# Refining a nanobody against a bacterial TlpA family protein

The target was a bacterial protein disulfide reductase of the TlpA family, and the binder was a 118-residue nanobody. All structures and binding effects described here were computed, not measured.

Target sequence: MSLRSWTAALIVGFALSSPALAADKASDFTLRDLAGQEVRLAEQAGKVVVLSFWATWCGPCKEEMPHLSKMYNEKKAAGLVVLSISTDDARSASKVKPFIEKMGYTFPVLLDRESTVIGAYNPSKTLPFTVIVDRQGNIAHVASGYNPGDEVAIAQKVDALLAL

Starting nanobody: QVQLVESGGGLVQAGGSLRLSCAASGSTSRILNTGWYRQAPGKERELVAAIDIKDGSTYYADSVKGRFTISRDNAKNTVYLQMNSLKPEDTAVYYCAALLRGKFPLYWGQGTQVTVSS

Co-folded model of the target and the binder:
């Protein structure tokens, strides 16, 4: 009785693995606010953080800021923080505080006088530049430039992250 | 550790009112804010209202402004959601959640059902 051995062809089962979403951790930093108090990004853990890079000479930045102020005031009770980061250097840094006071903005304003922090997030250092950091400290959204109406997409992303 | 217990849900006719309670126990001094979230079947969870425990500032979703009021009683470690002029589209499971200083994820309650009949 001759048994033919069937050489079973090696069928490598291809398991369809879903691509894991890559999590980009926001680079930590410590900057001083307008009162000289240190503010550290890592200490905002659990909050949704909007990093808003601007300068006093940046027209489009100043067009965006009232919308960020409204969003901050409406949503800070839900765990939103807006870290407004001025990239004004020694020539213009003294203009930051008077501008903030004139406009009545209440979000934290931090000073990146050497542009080190913006350089870590955006090497070209173009303004405005906006980063949304989720409650886990991961980058969830990046926006470069500002046109009127762009704030709607920012607010929608913030709302989605606050619901998590 | 913080525990959150919701109560006050139920069945109500359209136009009616309910008051939800979120009682916190444990390390409650670390709570920075408390929010009410809701999730209807087949929909994503949404933030409905929130209150900062220290300064009392509030947030409301546009869909509930003028109808819902969030409030707190810090002596009882309890946050309330007064829901007036209820609509069928307010039907959902309502959850409270707390943000603790330096902590993630949020601390969640188990939820309470709100059903608004036509």
């Amino acid at each position: 009785m001759s048994l033919r051995s069937w050489t079973a062809a090696l069928i490598v089962g291809f398991a369809l693995s879903s691509p894991a979403l890559a999590a980009d951790k926001a680079s930590d930093f410590t900057l001083r606010d307008l009162a000289g108090q240190e503010v550290r990004l890592a200490e905002q853990a659990g909050k949704v953080v909007v990093l808003s890079f601007w300068a006093t000479w940046c027209g489009p930045c100043k067009e965006e800021m009232p919308h960020l102020s409204k969003m901050y005031n409406e949503k800070k009770a839900a765990g939103l923080v807006v870290l407004s980061i001025s990239t004004d250097d020694a020539r213009s840094a003294s203009k930051v505080k008077p501008f903030i006071e004139k406009m009545g903005y209440t979000f934290p304003v931090l000073l990146d006088r050497e542009s080190t922090v913006i350089g870590a997030y955006n090497p070209s250092k173009t303004l405005p530049f906006t980063v949304i950091v989720d409650r886990q400290g991961n980058i969830a959204h990046v926006a470069s430039g500002y046109n009127p109406g762009d704030e709607v997409a920012i607010a929608q992303k913030v709302d989605a992250l606050l619901a998590l | 550790q913080v525990q959150l217990v919701e109560s006050g849900g139920g069945l109500v006719q359209a136009g009616g009112s309910l008051r939800l309670s979120c009682a916190a126990s444990g390390s409650t001094s670390r709570i920075l804010n408390t929010g009410w979230y809701r999730q209807a079947p087949g929909k994503e969870r949404e933030l409905v209202a929130a209150i900062d425990i220290k300064d009392g500032s509030t947030y409301y979703a546009d869909s509930v402004k003028g109808r819902f009021t969030i409030s707190r009683d810090n002596a009882k470690n309890t946050v309330y959601l007064q829901m007036n002029s209820l609509k069928p589209e307010d039907t959902a499971v309502y959850y409270c959640a707390a943000l603790l200083r330096g902590k993630f994820p949020l601390y969640w309650g188990q939820g309470t059902q709100v059903t608004v009949s036509s």

Residues are numbered sequentially along each chain, not by an antibody scheme.

The starting design engaged the target through its three binding loops (CDRs) and its framework. Asn33 in CDR1 hydrogen-bonded to the backbone of target Ala77. Leu47, Ala50 and Tyr59 rested on target Ala78 in the same helix, with Tyr59 also covering Lys75. Framework Tyr37 bonded to the backbone of target Leu162 and lay against Ala163. CDR3 met the target's loops, placing Leu99 on Gly46, Phe104 on Arg135 and Gln136, and Leu106 on Arg135.

Every substitution below was in the nanobody, and each variant was built on and compared with the current lead, the best design up to that point.

## Lysine 103 to glutamate

Lys103 in CDR3 only grazed target Ala45 and Gly46. In our computational screen, changing it to glutamate was predicted to strengthen binding, and this variant became the current lead. Glu103 made the same faint contacts, so they do not explain the gain.

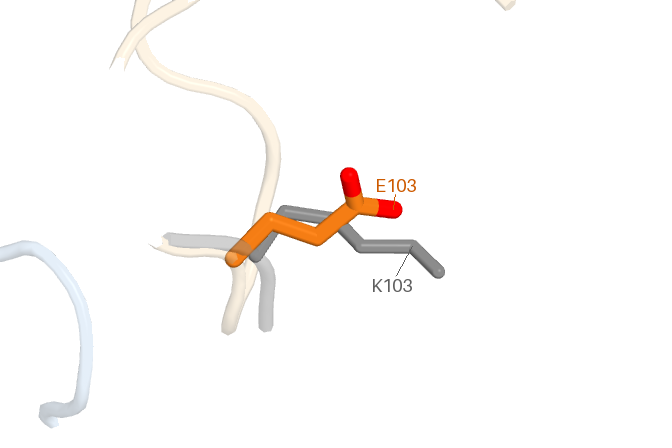
Lysine 103 to glutamate, with the old side chain gray and the new one orange; target residues, blue in the close-ups, are too distant to appear here. In every panel, a dashed line is a polar contact in that particular model; some don't hold up in repeat predictions, and the text doesn't count them.

## Glutamate 103 to tyrosine and phenylalanine 104 to arginine

Glu103 brushed target Ala45 and Gly46, while Phe104 lay against Gly46, Arg135 and Gln136. The predicted verdict on this pair was strongly unfavorable. No reliable binding pose emerged. An arginine near target Arg135 might be repelled, but the tyrosine could equally have been responsible.

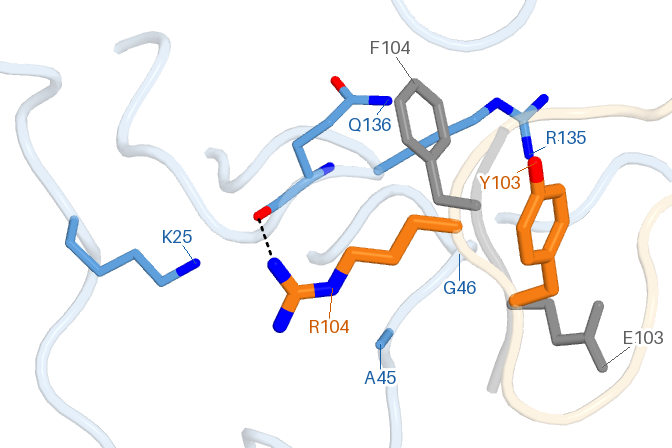
Substitutions at 103 and 104, with target Lys25, Ala45, Gly46, Arg135 and Gln136.

## Aspartate 52 to glutamate and tyrosine 59 to methionine

In CDR2, Asp52 skimmed target Ala77, and Tyr59 covered Lys75 and Ala78. After these substitutions, the nanobody was expected to bind far more loosely. Its placement became uncertain. Both a longer acid and the loss of a flat ring could have disturbed the fit against the helix.

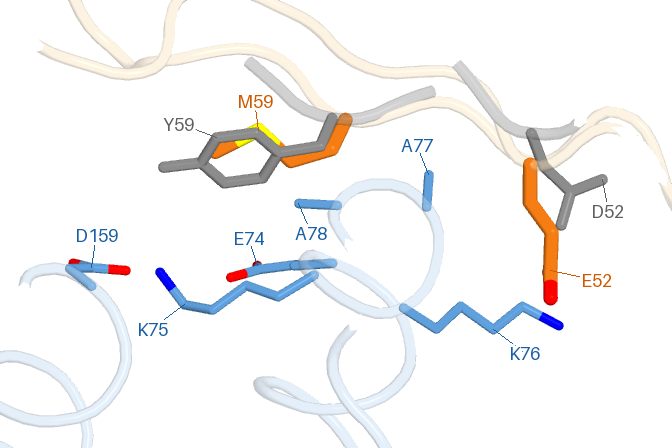
Substitutions at 52 and 59, with target Glu74 through Ala78 and Asp159.

## Tyrosine 59 to isoleucine and glutamate 103 to valine

This variant altered Tyr59, on target Lys75 and Ala78, and Glu103, at the fringe of Ala45 and Gly46. The computed outcome for target engagement was a large loss, with no dependable pose. Branched isoleucine may be a poor stand-in for a broad ring, though the glutamate was removed as well.

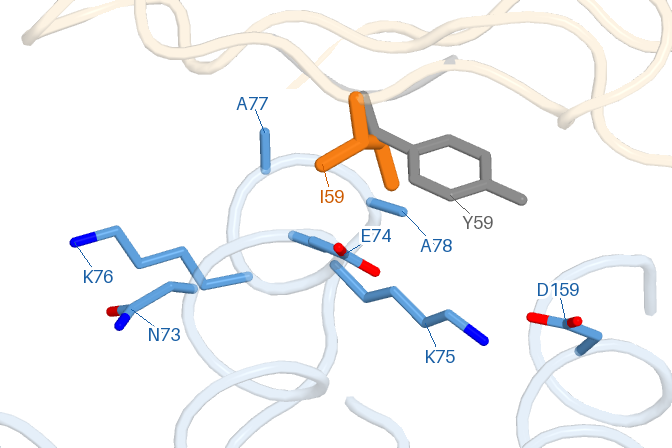
Tyrosine 59 to isoleucine, overlaid on the earlier pose beside target Asn73 through Ala78.

## Threonine 58 to arginine and proline 105 to asparagine

Thr58 lightly touched target Glu74 and Ala77, and Pro105 had no steady partner. Together, these substitutions were predicted to strengthen binding, and both entered the current lead. Arg58 remained peripheral, but Asn105 and the backbone of Phe104 now hydrogen-bonded to target Gln136. Replacing rigid proline may have let CDR3 settle there, although neither change was tested alone.

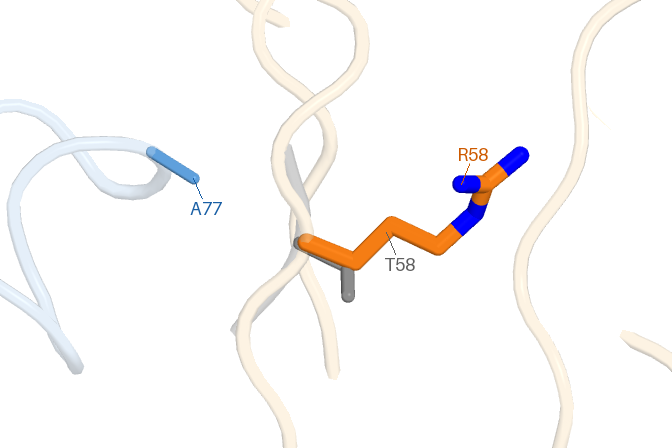
Threonine 58 to arginine, with target Ala77.

## Glutamate 103 to aspartate and leucine 106 to isoleucine

Glu103 sat just within reach of target Ala45 and Gly46, and Leu106 leaned on Arg135. Here the modelled verdict was strongly unfavorable. Both new residues kept those contacts, but Asn105 lost its bond to target Gln136 and Ala50 its packing on Ala78. Even conservative changes in CDR3 apparently could shift the wider interface.

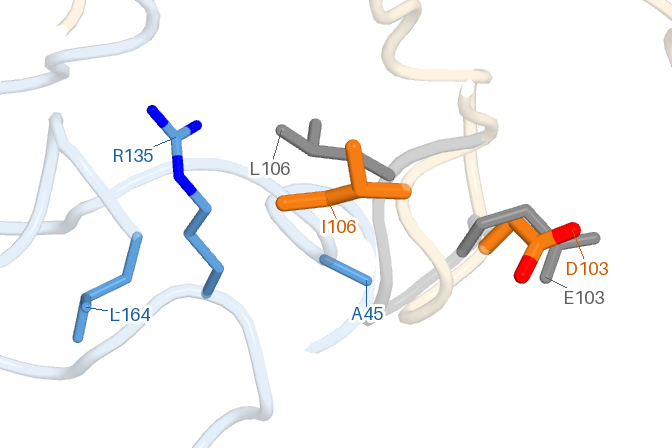
Substitutions at 103 and 106, with the earlier binder overlaid on the new pose near target Ala45, Arg135 and Leu164.

## Arginine 30 to serine and arginine 101 to lysine

Neither arginine contacted the target consistently. With both replaced, the nanobody was expected to bind about as before, and the current lead stood. Ser30 and Lys101 also found no steady partners, which probably explains the indifference.

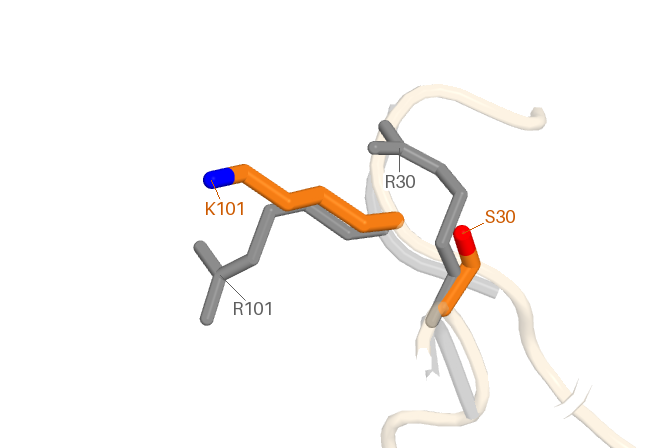
Substitutions at 30 and 101, with no target residue near enough to draw.

## Arginine 30 to serine and asparagine 33 to tyrosine

Arg30 had no stable contact, and Asn33 by now only brushed target Ala77, Ala78 and Gly79. The predicted outcome was a large loss. Yet Tyr33 packed against target Ala78 and Gly79 and hydrogen-bonded to Arg135 and the Ala78 backbone. These added contacts leave the decline unexplained.

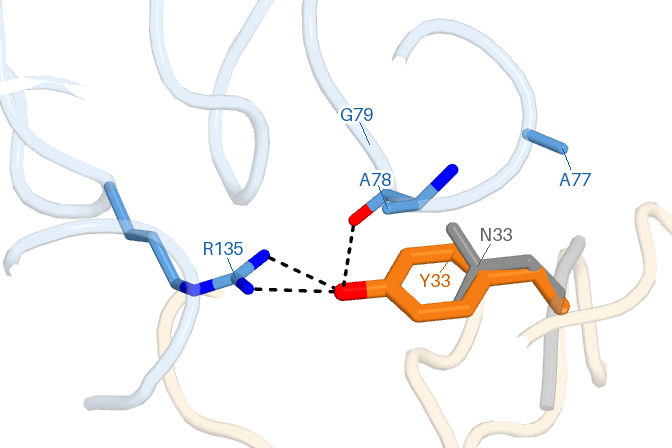
Asparagine 33 to tyrosine, with target Ala77, Ala78, Gly79 and Arg135.

## Aspartate 52 and serine 57 to phenylalanine

Asp52 now rested against target Ala77, while Ser57 skimmed Lys76 and Ala77. In the screen, the paired phenylalanines were predicted to weaken binding sharply. The model could not place this variant with confidence, perhaps because the rings crowded the end of the helix.

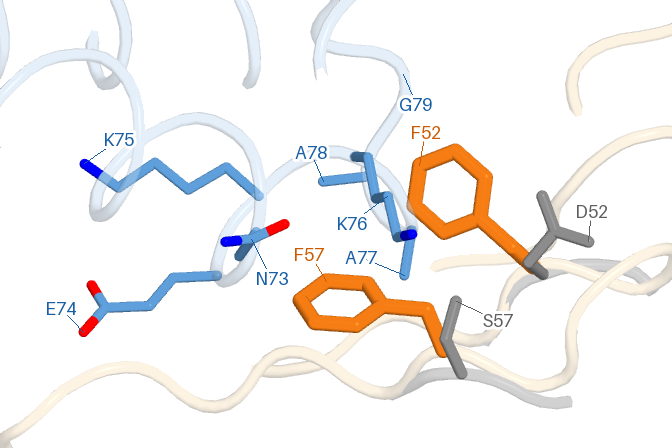
Phenylalanines at 52 and 57, overlaid on the earlier pose beside target Asn73 through Gly79.

## Arginine 58 to threonine and asparagine 105 to aspartate

Arg58 grazed target Glu74 and Ala77, and Asn105 bonded to Gln136. The computed verdict was neutral, so neither substitution was retained. Thr58 made the same light contacts and Asp105 kept the hydrogen bond, although Asp52 lost its packing on target Ala77. Either small polar residue seemed able to partner the glutamine.

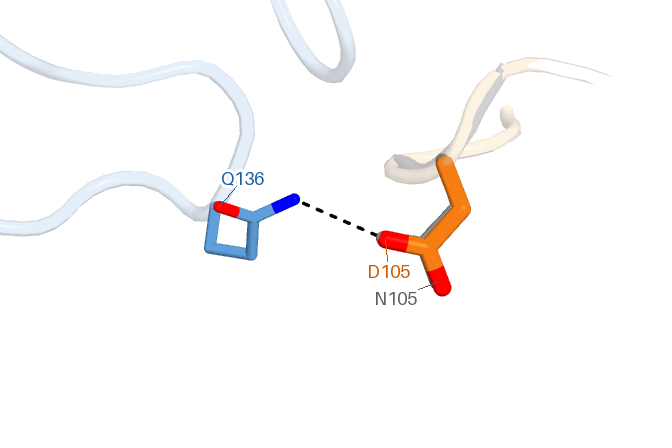
Asparagine 105 to aspartate, with target Gln136.

## Arginine 58 to threonine and phenylalanine 104 to lysine

Arg58 lay at the margin of target Glu74 and Ala77. Phe104 packed on Ala45 and Gln136, bonding to the latter through its backbone. After these substitutions, the nanobody was expected to bind more tightly, and the variant became the current lead.

Thr58 stayed marginal. Lys104 preserved the packing and backbone bond, suggesting that a lysine's hydrocarbon stem could replace the ring. However, it also brought a positive charge near target Lys25, and the contacts offer no clear reason for the gain.

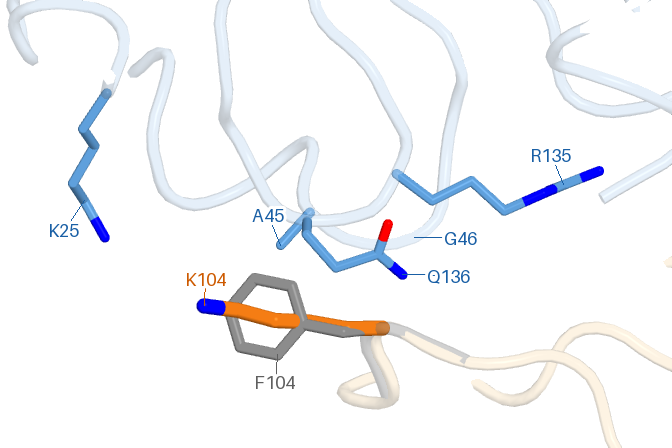
Phenylalanine 104 to lysine, with target Lys25, Ala45, Gly46, Arg135 and Gln136.

## Aspartate 52 to leucine

Asp52 sat against target Ala77. The modelled outcome of this single substitution was a large loss, and no trustworthy pose remained. Together with the glutamate and phenylalanine variants, this suggested that the position suits a short polar side chain.

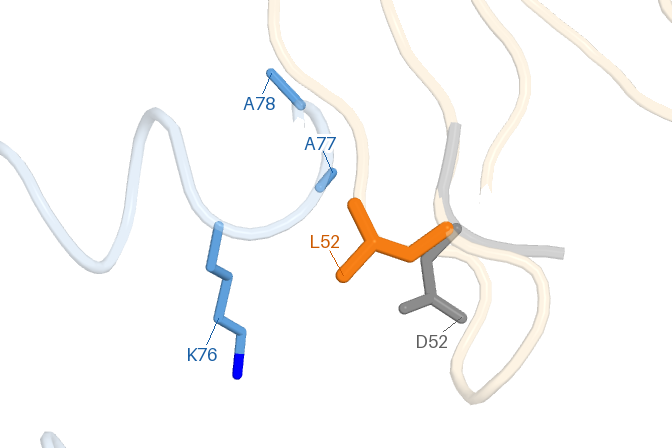
Aspartate 52 to leucine, overlaid on the earlier pose with target Lys76, Ala77 and Ala78.

## Asparagine 33 to tyrosine

Asn33 lightly touched target Ala77, Ala78 and Gly79. On its own, tyrosine was predicted to weaken binding greatly. It again packed on target Ala78 and Gly79 and bonded to Arg135. The ring itself was therefore costly, perhaps through strain that these contacts do not reveal.

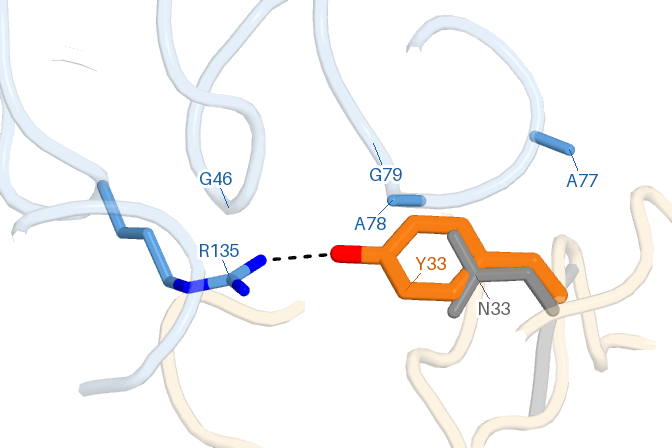
Asparagine 33 to tyrosine, with target Gly46, Ala77 through Gly79 and Arg135.

## Tyrosine 59 to lysine

Tyr59 spanned target Lys75 and Ala78. The predicted verdict on lysine was strongly unfavorable, with no convincing pose. Losing the ring's broad surface was the likely cause, possibly compounded by repulsion from target Lys75.

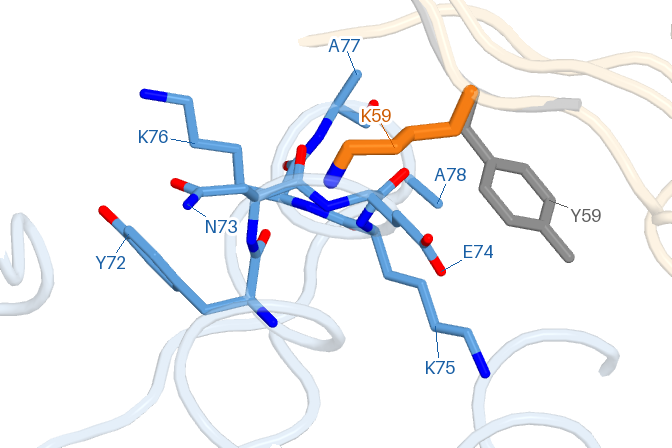
Tyrosine 59 to lysine, overlaid on the earlier pose beside target Tyr72 through Ala78.

## Leucine 99 to tyrosine and lysine 104 to arginine

Leu99 rested on target Gly46, while Lys104 engaged Ala45 and Gln136 near Lys25. After these substitutions, the nanobody was expected to bind much more loosely. Its position could not be settled. Added bulk at either site might be responsible, whereas positive charge at 104 was already present in the current lead.

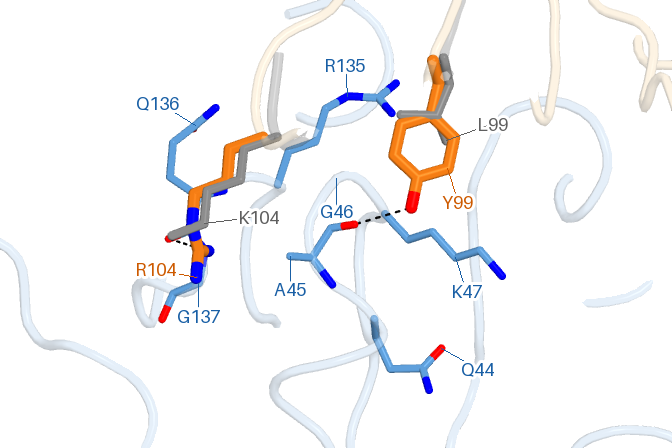
Substitutions at 99 and 104, with target Gln44 through Lys47 and Arg135 through Gly137.

## Tyrosine 59 to valine

This substitution shortened the side chain covering target Lys75 and Ala78. The computed outcome was a large loss, again without a reliable pose. Hydrophobicity alone seemed insufficient, as every variant lacking this ring had fared poorly.

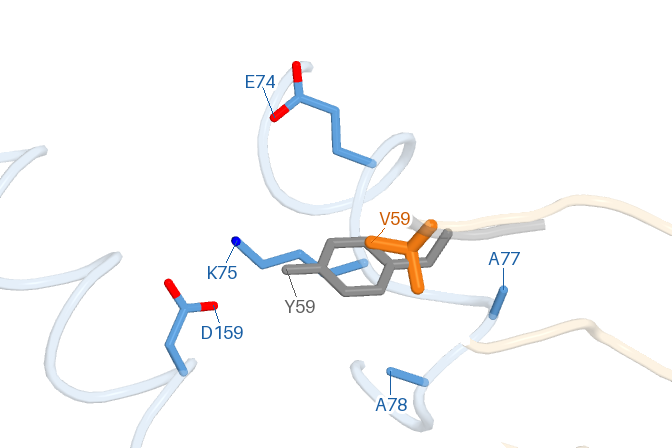
Tyrosine 59 to valine, with target Glu74, Lys75, Ala77, Ala78 and Asp159.

## The final design

The best design carried lysine 103 to glutamate, phenylalanine 104 to lysine and proline 105 to asparagine, with position 58 back at threonine. It was predicted to bind far better than the start, through a confidently modelled interface.

Final nanobody: QVQLVESGGGLVQAGGSLRLSCAASGSTSRILNTGWYRQAPGKERELVAAIDIKDGSTYYADSVKGRFTISRDNAKNTVYLQMNSLKPEDTAVYYCAALLRGEKNLYWGQGTQVTVSS

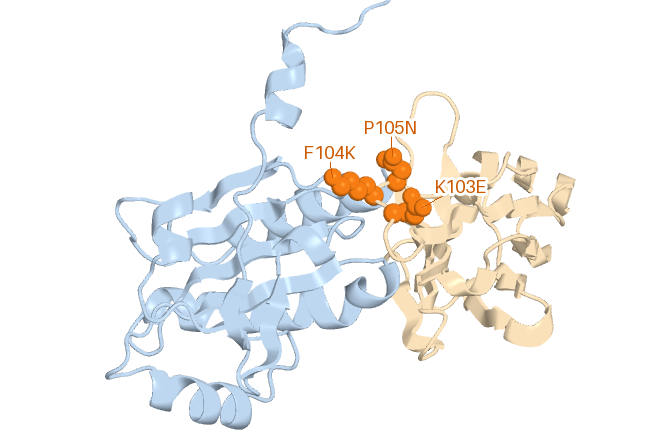
The final complex, with the target pale blue, the nanobody pale orange and side chains differing from the start as orange spheres.

## What this target wants

The predictions favored keeping nanobody Tyr59 across target Lys75 and Ala78, with small Ala50 and Asp52 against Ala78 and Ala77. In the framework, Tyr37 and Arg45 supplied hydrogen bonds to the target backbone at Leu162 and Ala163, respectively.

In CDR3, they favored leucines at 99 and 106 against target Gly46 and Arg135, and glutamate at 103. Target Gln136 was best served by lysine at 104, contributing packing and a backbone bond, and by asparagine or aspartate at 105. Nanobody positions 30, 58 and 101 appeared tolerant of the changes tried.

The predictions argued against removing the ring at 59, enlarging 52 or placing tyrosine at 33, despite its extra contacts. Arginine at 104, tyrosine at 99, isoleucine at 106 and replacements for Glu103 also warrant caution, though each was tested only alongside another substitution.